# Nanobody design against a DUF1636 domain-containing protein

The site on this DUF1636 domain-containing protein is rich in glutamate and aspartate, with leucines, prolines and exposed loop backbone among them. Carboxylates are costly to strip of water, so a binder has to cover the nonpolar patches while giving the neighbouring acids polar partners or leaving them solvated. The binder here is a 123-residue nanobody. Every structure described, and every gain, loss or lack of change in binding, is a computational estimate rather than a measurement.

Target sequence: MTTQLTICLTCQKNTGTELYNIMTELGTPDGVKIEGFDCLWSCSSACSVQIKSPGKCGYHLGGFTATEDHAAALIDFAGEYHLSATGEVSFDLWPEAIKGHFMARIPPLK

Starting nanobody: QVQLVESGGGLAKPGGSLRLSCVATGTSVRFWTKGWYRQAPGKDRELVAEITYEGTTNYADSVKGRFTISRDDAKNAVYLQMSDLKSEDTAVYYCNIVRYLKKDPDRPGLSYWGQGTRVTVSS

The two are predicted to dock like this:
Amino acid sequence: MTTQLTICLTCQKNTGTELYNIMTELGTPDGVKIEGFDCLWSCSSACSVQIKSPGKCGYHLGGFTATEDHAAALIDFAGEYHLSATGEVSFDLWPEAIKGHFMARIPPLK
Amino acid sequence: QVQLVESGGGLAKPGGSLRLSCVATGTSVRFWTKGWYRQAPGKDRELVAEITYEGTTNYADSVKGRFTISRDDAKNAVYLQMSDLKSEDTAVYYCNIVRYLKKDPDRPGLSYWGQGTRVTVSS
């Protein structure tokens, strides 16, 4: 199925839109789709991002800047999440930029 | 912090074999192009072998048929099997990972390098 990587577009004077653009330039693995959303209501923890897939718990992350390092880290983590049957990703495979950025675990939709 | 740590270098006799390993921490390397470069004394660093995310391999002409690059994405590792070693293979070997930007092929987005492992081939 498809993993959604959603970026809050309006965070920090459009820094989220800039992050979105860098992600599209890097490209994503098969099965990971980048999506923009106007506001995720986490502006105090900008830039914020969500990762979710049907049947898995989702994640809400924050504190990213519009840099190639953060863009690549988010895409790589979303790719590992997509390949995981449960959505759990081995800590050994976590990009350093993801550590400490998790804000919430989101229950799956029915 | 991203780190690449090479191992498996050392002294070999001509015709011998060595297996180099590179283990990454601080990032998953699955979606990166992974490679081995080498630098002999007094020479420029040159590509030896690379493997893309999709599994496509590329080799320098001087090592084709003798060296094989491989990966283990679950262990965050890339390997170089070196066979039929020759004295001209003597060099420091460096592990590298790279991510290219689609819009600007002259600007690879990110790259990281290991510290190198020495290979010496002598009788």

Numbering runs sequentially along each chain and follows no antibody scheme. In the starting model, binder Arg30 in CDR1 and Arg99 in CDR3 form salt bridges with target Glu80 and Asp76, respectively. Binder Phe31 lies between that target helix and target Pro29, while binder Lys102 and Lys103 reach target Glu25. Each variant is made from the best design so far and compared with it.

Variant 1. With Arg30Trp and Arg99Asn, the binder is predicted to end up binding far worse. Beforehand, Arg30 pairs with target Glu80 and rests against target Leu83, while Arg99 pairs with target Asp76. The variant cannot be placed reliably on the target. Removing positive charge from an acidic interface is a likely cause, though neither mutation can be blamed individually.

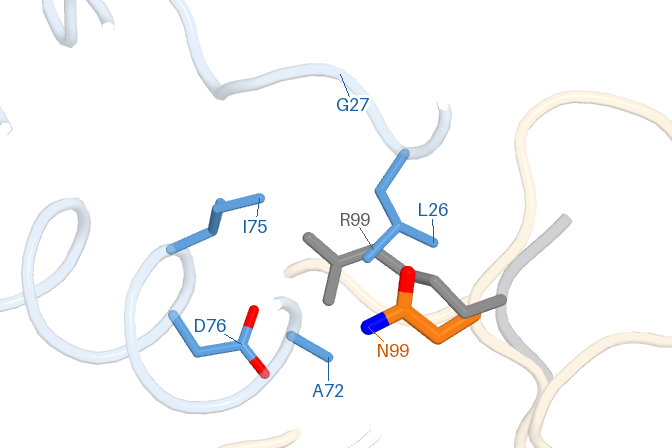
Arg99Asn is overlaid on the earlier pose near target Leu26, Ile75 and Asp76, with the old side chain gray, the new one orange and target residues blue. Dashes in these pictures mark polar contacts in a single prediction; a bond that most other predictions lack is treated as absent in the text.

Variant 2. The binder is altered by Leu110Phe, and its predicted grip on the target loosens. In CDR3, Leu110 lies against target Glu68, and phenylalanine keeps that contact while also reaching target Ala72. The added contact does not explain the decline, although the rigid ring may fit less comfortably.

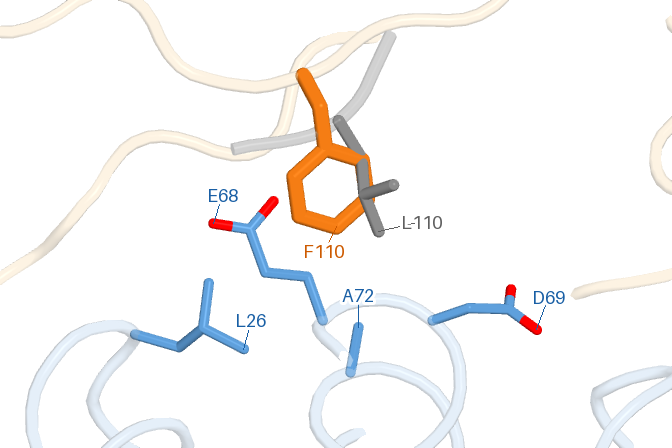
Leu110Phe is shown with target Leu26, Glu68, Asp69 and Ala72.

Variant 3. The Leu101Phe mutant is classed as affinity-enhancing in the prediction. Leu101, in CDR3, only grazes target Glu25 and Leu26, whereas phenylalanine settles against both and against target Glu68. The broader ring probably covers nonpolar surface that leucine hardly reaches, including the carbon stems of the glutamates. This mutation is carried forward.

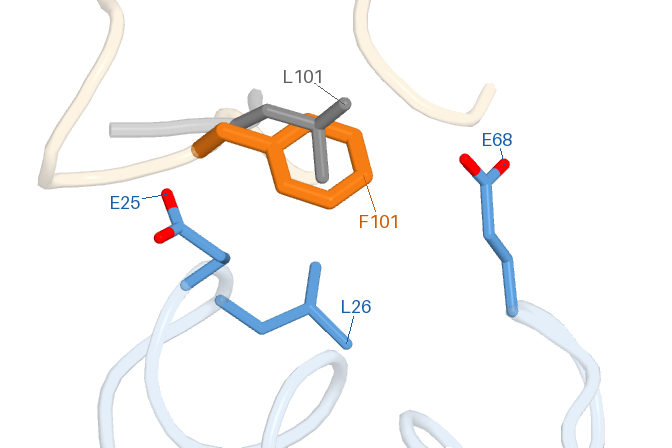
Leu101Phe is shown with target Glu25, Leu26 and Glu68.

Variant 4. In the Phe31Leu variant, the modelled interaction with the target is greatly weakened. The Phe31 ring touches target Pro29, Asp76, Gly79 and Glu80, of which leucine retains only Pro29. A hydrogen bond from binder Tyr112 to target Asp69 also disappears. Glycine leaves a shallow hollow on a helix, and a flat ring seems better suited to the one at target Gly79.

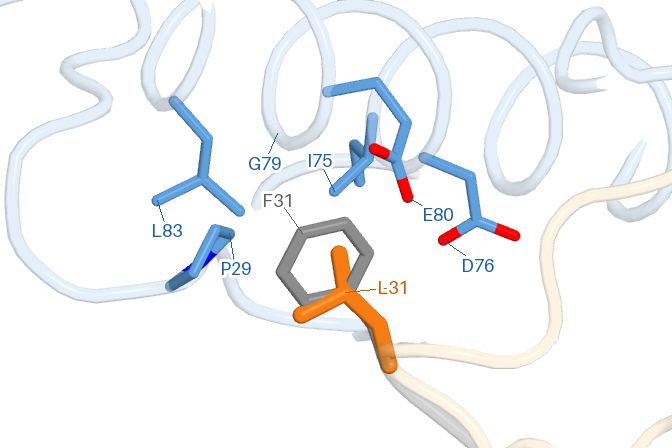
Phe31Leu is shown with target Pro29, Asp76, Gly79 and Glu80.

Variant 5. As for Phe31His with Tyr112Phe, the binder is expected to bind far worse. No dependable bound structure emerges. Histidine puts a smaller, more polar ring at the position facing target Gly79, and phenylalanine in CDR3 lacks the hydroxyl that Tyr112 offers target Asp69. Either change could be responsible.

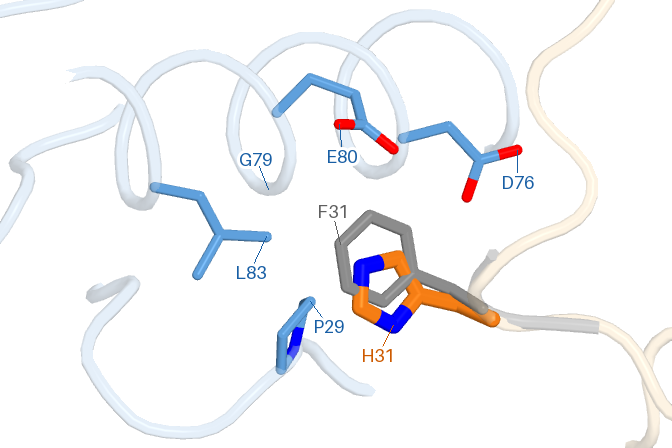
Phe31His is shown with target Pro29, Asp76, Gly79 and Glu80.

Variant 6. Lys102Ser and Lys103Ser alter CDR3, and the computed grip tightens. Lys102 has a backbone hydrogen bond with target Glu25, lies along target Leu26 and Gly27, and bonds to the backbone of target Thr28. Ser102 instead pairs backbone to backbone with target Thr28, bonds to the main chain of target Thr28 and Pro29, and touches target Asp30. Position 103 gives up its contact with target Glu25. The pose shifts, so that binder Gln1 and Ser28 gain backbone hydrogen bonds to target Asp69 and Asp76, while binder Gly26, Ser28 and Phe101 lose links to target Glu96, Glu80 and Glu68, respectively. Smaller side chains may let CDR3 follow the target loop more closely, outweighing the lost charge. Both mutations are carried forward, with their separate contributions unknown.

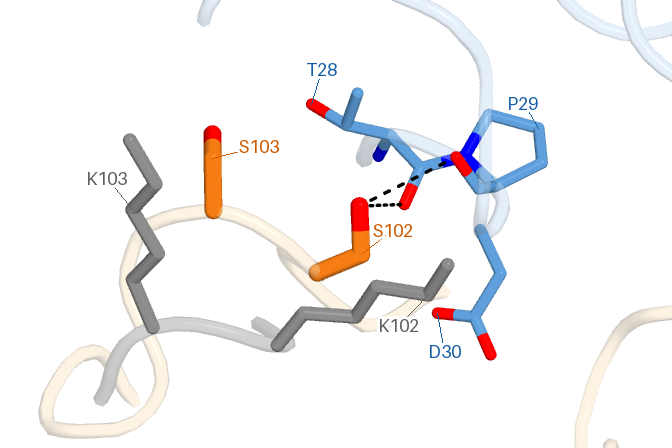
Lys102Ser and Lys103Ser are shown near target Thr28, Pro29 and Asp30, with the old binder overlaid on the new pose.

Variant 7. The mutant with Arg30Val and Phe101Leu is predicted to be strongly affinity-reducing. It has no reliable placement on the target. Valine cannot replace the salt bridge from Arg30 to target Glu80, and leucine lacks the ring that covers target Glu25, Leu26 and Gly27. Both losses may matter.

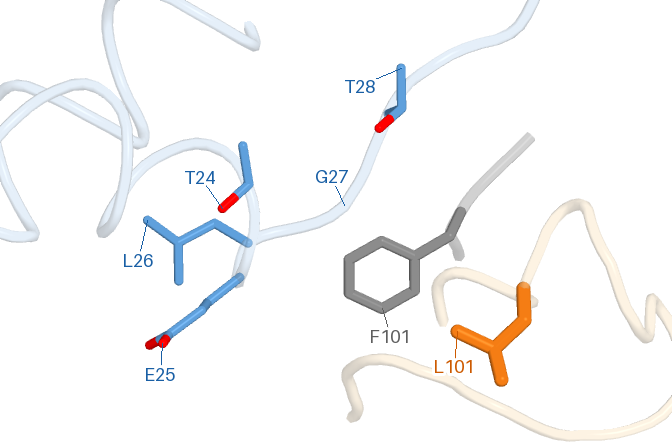
Phe101Leu is overlaid on the earlier pose near target Glu25, Leu26 and Gly27.

Variant 8. In the Gly109Ala variant, the predicted interaction is much weaker. Neither residue at this CDR3 position touches the target consistently, and binder Ser103 even gains a backbone hydrogen bond to target Thr28, so the contacts leave the result unexplained. Glycine may permit a loop conformation that alanine strains.

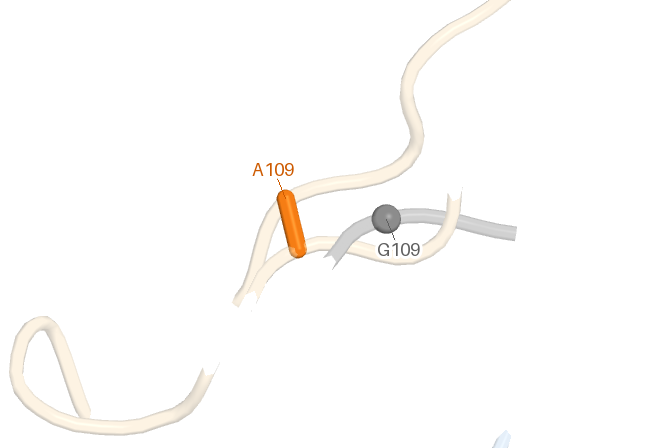
Gly109Ala is shown with no target residue close enough to draw.

Variant 9. With Ser111Asp, the binder is predicted to bind about as well as before. Neither serine nor aspartate makes a lasting target contact from this part of CDR3, which may be why an extra negative charge is tolerated. The mutation is not carried forward.

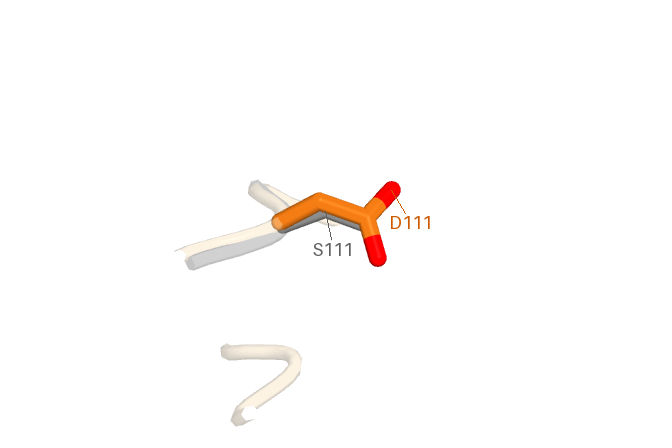
Ser111Asp is shown with no target residue close enough to draw.

Variant 10. The binder is altered by Arg99Ala, and its modelled grip loosens sharply. Besides its salt bridge with target Asp76, Arg99 now leans on target Leu26 and hydrogen-bonds to that residue's backbone. With alanine, the binder's position becomes uncertain. Together with variant 1, this suggests that the long, cationic side chain is an anchor spanning both parts of the site.

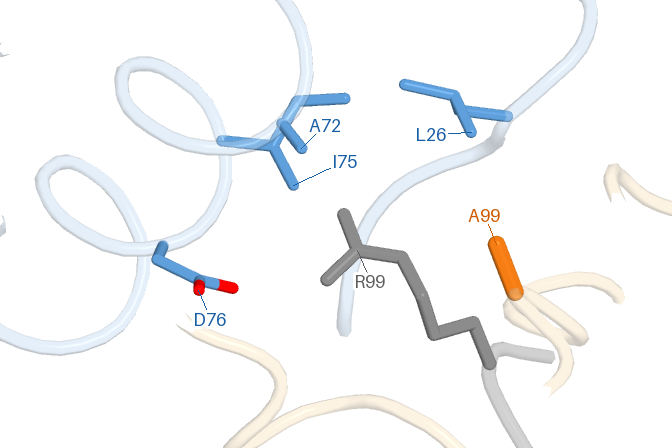
Arg99Ala is shown with target Leu26, Ala72, Ile75 and Asp76.

Variant 11. For Leu110Asn, the computed classification is strongly affinity-reducing. Leu110 sits against target Leu26 in the current pose, and the polar replacement yields no trustworthy complex. Since phenylalanine also fares worse in variant 2, the position appears to prefer a nonpolar side chain of moderate size.

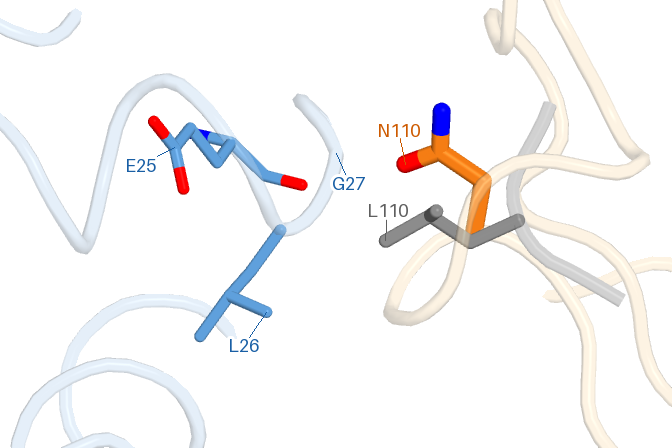
Leu110Asn is overlaid on the earlier pose near target Glu25, Leu26 and Gly27.

Variant 12. In the variant with Phe101Leu alone, the predicted interaction is greatly weakened. Phenylalanine covers target Glu25, Leu26 and Gly27, but leucine keeps only Gly27. Binder Tyr100 and Ser102 lose their hydrogen bonds to target Thr28, although binder Tyr112 gains one to target Glu68. The ring therefore seems to support the neighbouring backbone pairing as well. Its loss could account for variant 7, leaving the effect of Arg30Val unresolved.

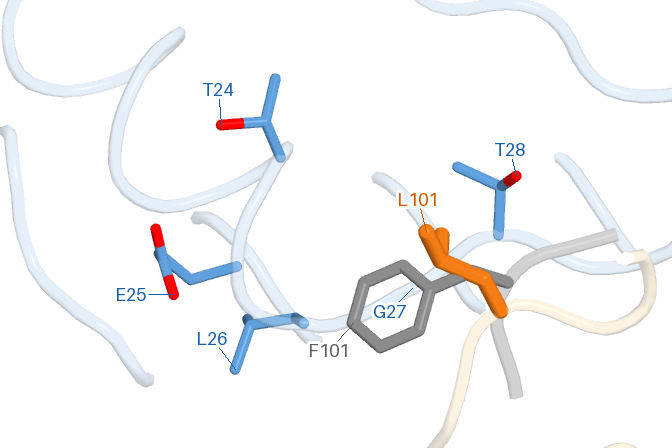
Phe101Leu is shown with target Glu25, Leu26, Gly27 and Thr28.

Variant 13. As for Tyr100Asn with Arg107Tyr, both in CDR3, the binder ends up with far worse predicted binding. Tyr100 pairs its backbone with target Thr28 and rests on target Pro29, while Arg107 hydrogen-bonds to the backbone of target Thr24. The variant finds no convincing pose. Losing either the ring against proline or the arginine's hydrogen bond could contribute.

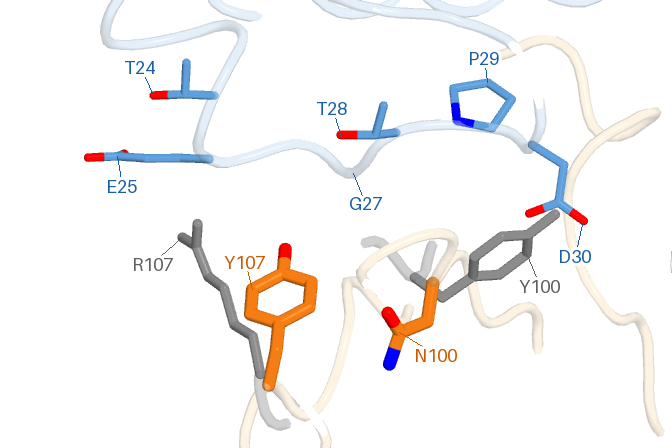
Tyr100Asn and Arg107Tyr are overlaid on the earlier pose near target Thr24, Thr28 and Pro29.

Variant 14. Tyr100Gln and Ser102Tyr alter the binder, and its expected grip loosens. Position 100 exchanges its contacts with target Thr28 and Pro29 for a glancing one with target Leu26. Position 102 leaves target Thr28, Pro29 and Asp30 to pair its backbone with target Glu25. As the pose moves, binder Gln1 and Ser28 release target Asp69 and Asp76, and binder Gly26 and Ser28 rejoin target Glu96 and Glu80. Added bulk at 102 or the missing ring at 100 may disturb the fit between the loops.

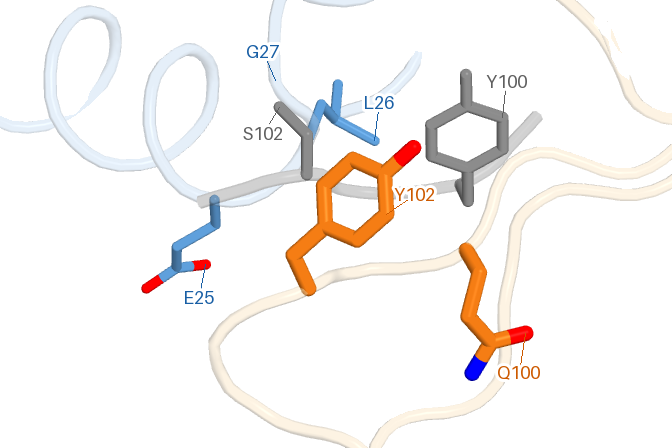
Ser102Tyr and Tyr100Gln are shown near target Glu25, Leu26 and Gly27, with the old binder overlaid on the new pose.

Variant 15. The mutant combining Phe101Gly and Ser102Trp is computed to be strongly affinity-reducing. Its bound arrangement is uncertain. Glycine removes the ring lying over target Glu25 to Gly27, and tryptophan may crowd the spot where serine bonds to target Thr28 and Pro29. These effects cannot be separated here.

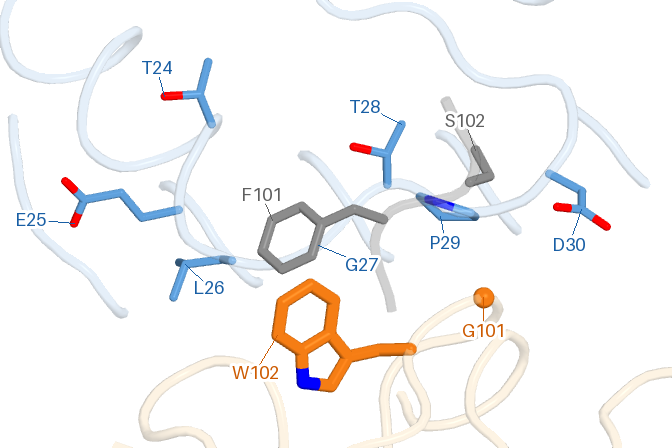
Ser102Trp and Phe101Gly are overlaid on the earlier pose beside target Thr24 through Asp30.

Variant 16. In the Trp32Tyr variant, the modelled interaction is severely weakened. Trp32, in CDR1, contacts target Gly27, Thr28, Pro29 and Ile75 and hydrogen-bonds to target Asp76, whereas tyrosine only brushes Asp76. The pose shifts, with the same exchanges at binder Gln1, Gly26 and Ser28 as in variant 14. The indole probably combines a broad surface with a well-placed donor in a way that tyrosine cannot.

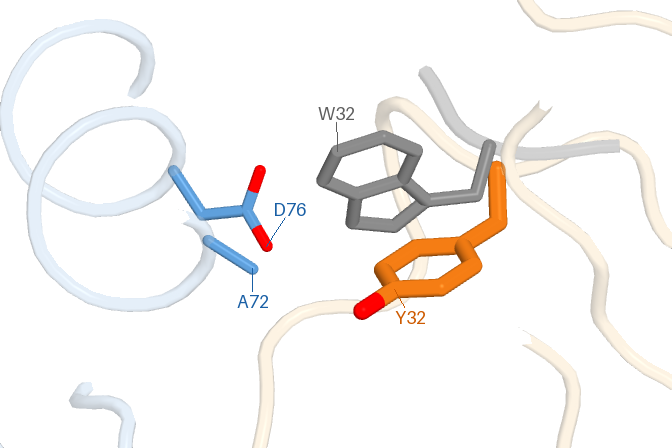
Trp32Tyr is shown near target Ala72 and Asp76, with the old binder overlaid on the new pose.

Variant 17. With Thr27Val, the binder is predicted to end up binding better. Thr27, in CDR1, makes only marginal contact with target Asp76, and valine is similarly light against target Trp94 and Pro95. The pose shifts, with binder Gly26 and Ser28 bonding to target Glu96 and Glu80, and binder framework Asn76 meeting target Leu93. Binder Gln1 and Ser28 let go of target Asp69 and Asp76. Valine may suit its nonpolar neighbours, but similar shifts accompany losses in variants 14 and 16, so the contacts do not fully explain the gain. The mutation is kept.

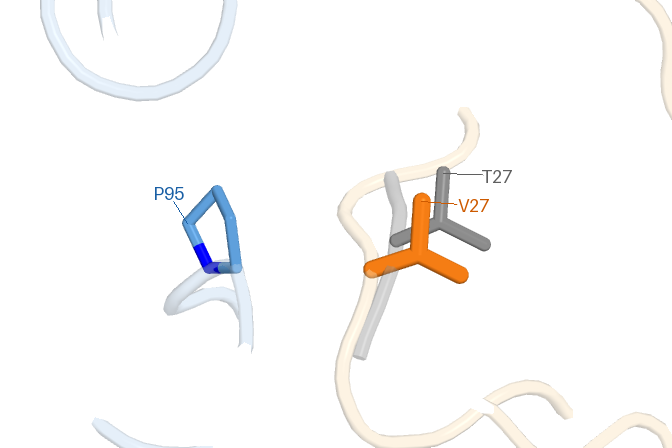
Thr27Val is shown near target Pro95, with the old binder overlaid on the new pose.

The best design overall is variant 17, which carries Thr27Val, Leu101Phe, Lys102Ser and Lys103Ser. It is predicted to bind far better than the starting nanobody, with moderate confidence in the modelled interface. In this pose, binder Ser102 bonds to the backbone of target Glu25 and Leu26, and binder Ser103 to that of target Glu25. Binder Arg107 forms salt bridges with target Glu25 and Glu68, and Tyr53 in CDR2 rests on target Pro29.

Final nanobody: QVQLVESGGGLAKPGGSLRLSCVATGVSVRFWTKGWYRQAPGKDRELVAEITYEGTTNYADSVKGRFTISRDDAKNAVYLQMSDLKSEDTAVYYCNIVRYFSSDPDRPGLSYWGQGTRVTVSS

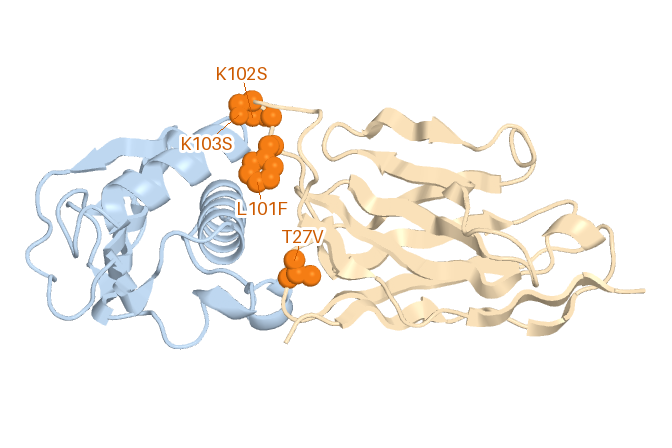
The whole final complex is shown with the target pale blue, the binder pale orange and the side chains that differ from the start as orange spheres.

Against this target, the predictions favor aromatic packing combined with well-placed partners for the acids. The best-supported binder residues are Phe31 over target Gly79, Trp32 and Arg99 at target Asp76, and Phe101 across target Glu25 and Leu26. They also favor a medium nonpolar side chain at binder position 110, glycine at 109, valine at 27, and serines together at 102 and 103, where backbone hydrogen bonding appears more useful than lysine's charge. Binder Arg30, Tyr100, Arg107 and Tyr112 are reasonable to retain, though each is changed only alongside another mutation.

The predictions argue against shrinking the aromatic anchors, removing Arg99, or making position 110 bulkier or polar. Large rings at 102 are also suspect, on the evidence of paired mutations only. Despite the acidity of the site, positive charge appears valuable at particular positions rather than everywhere on the binder.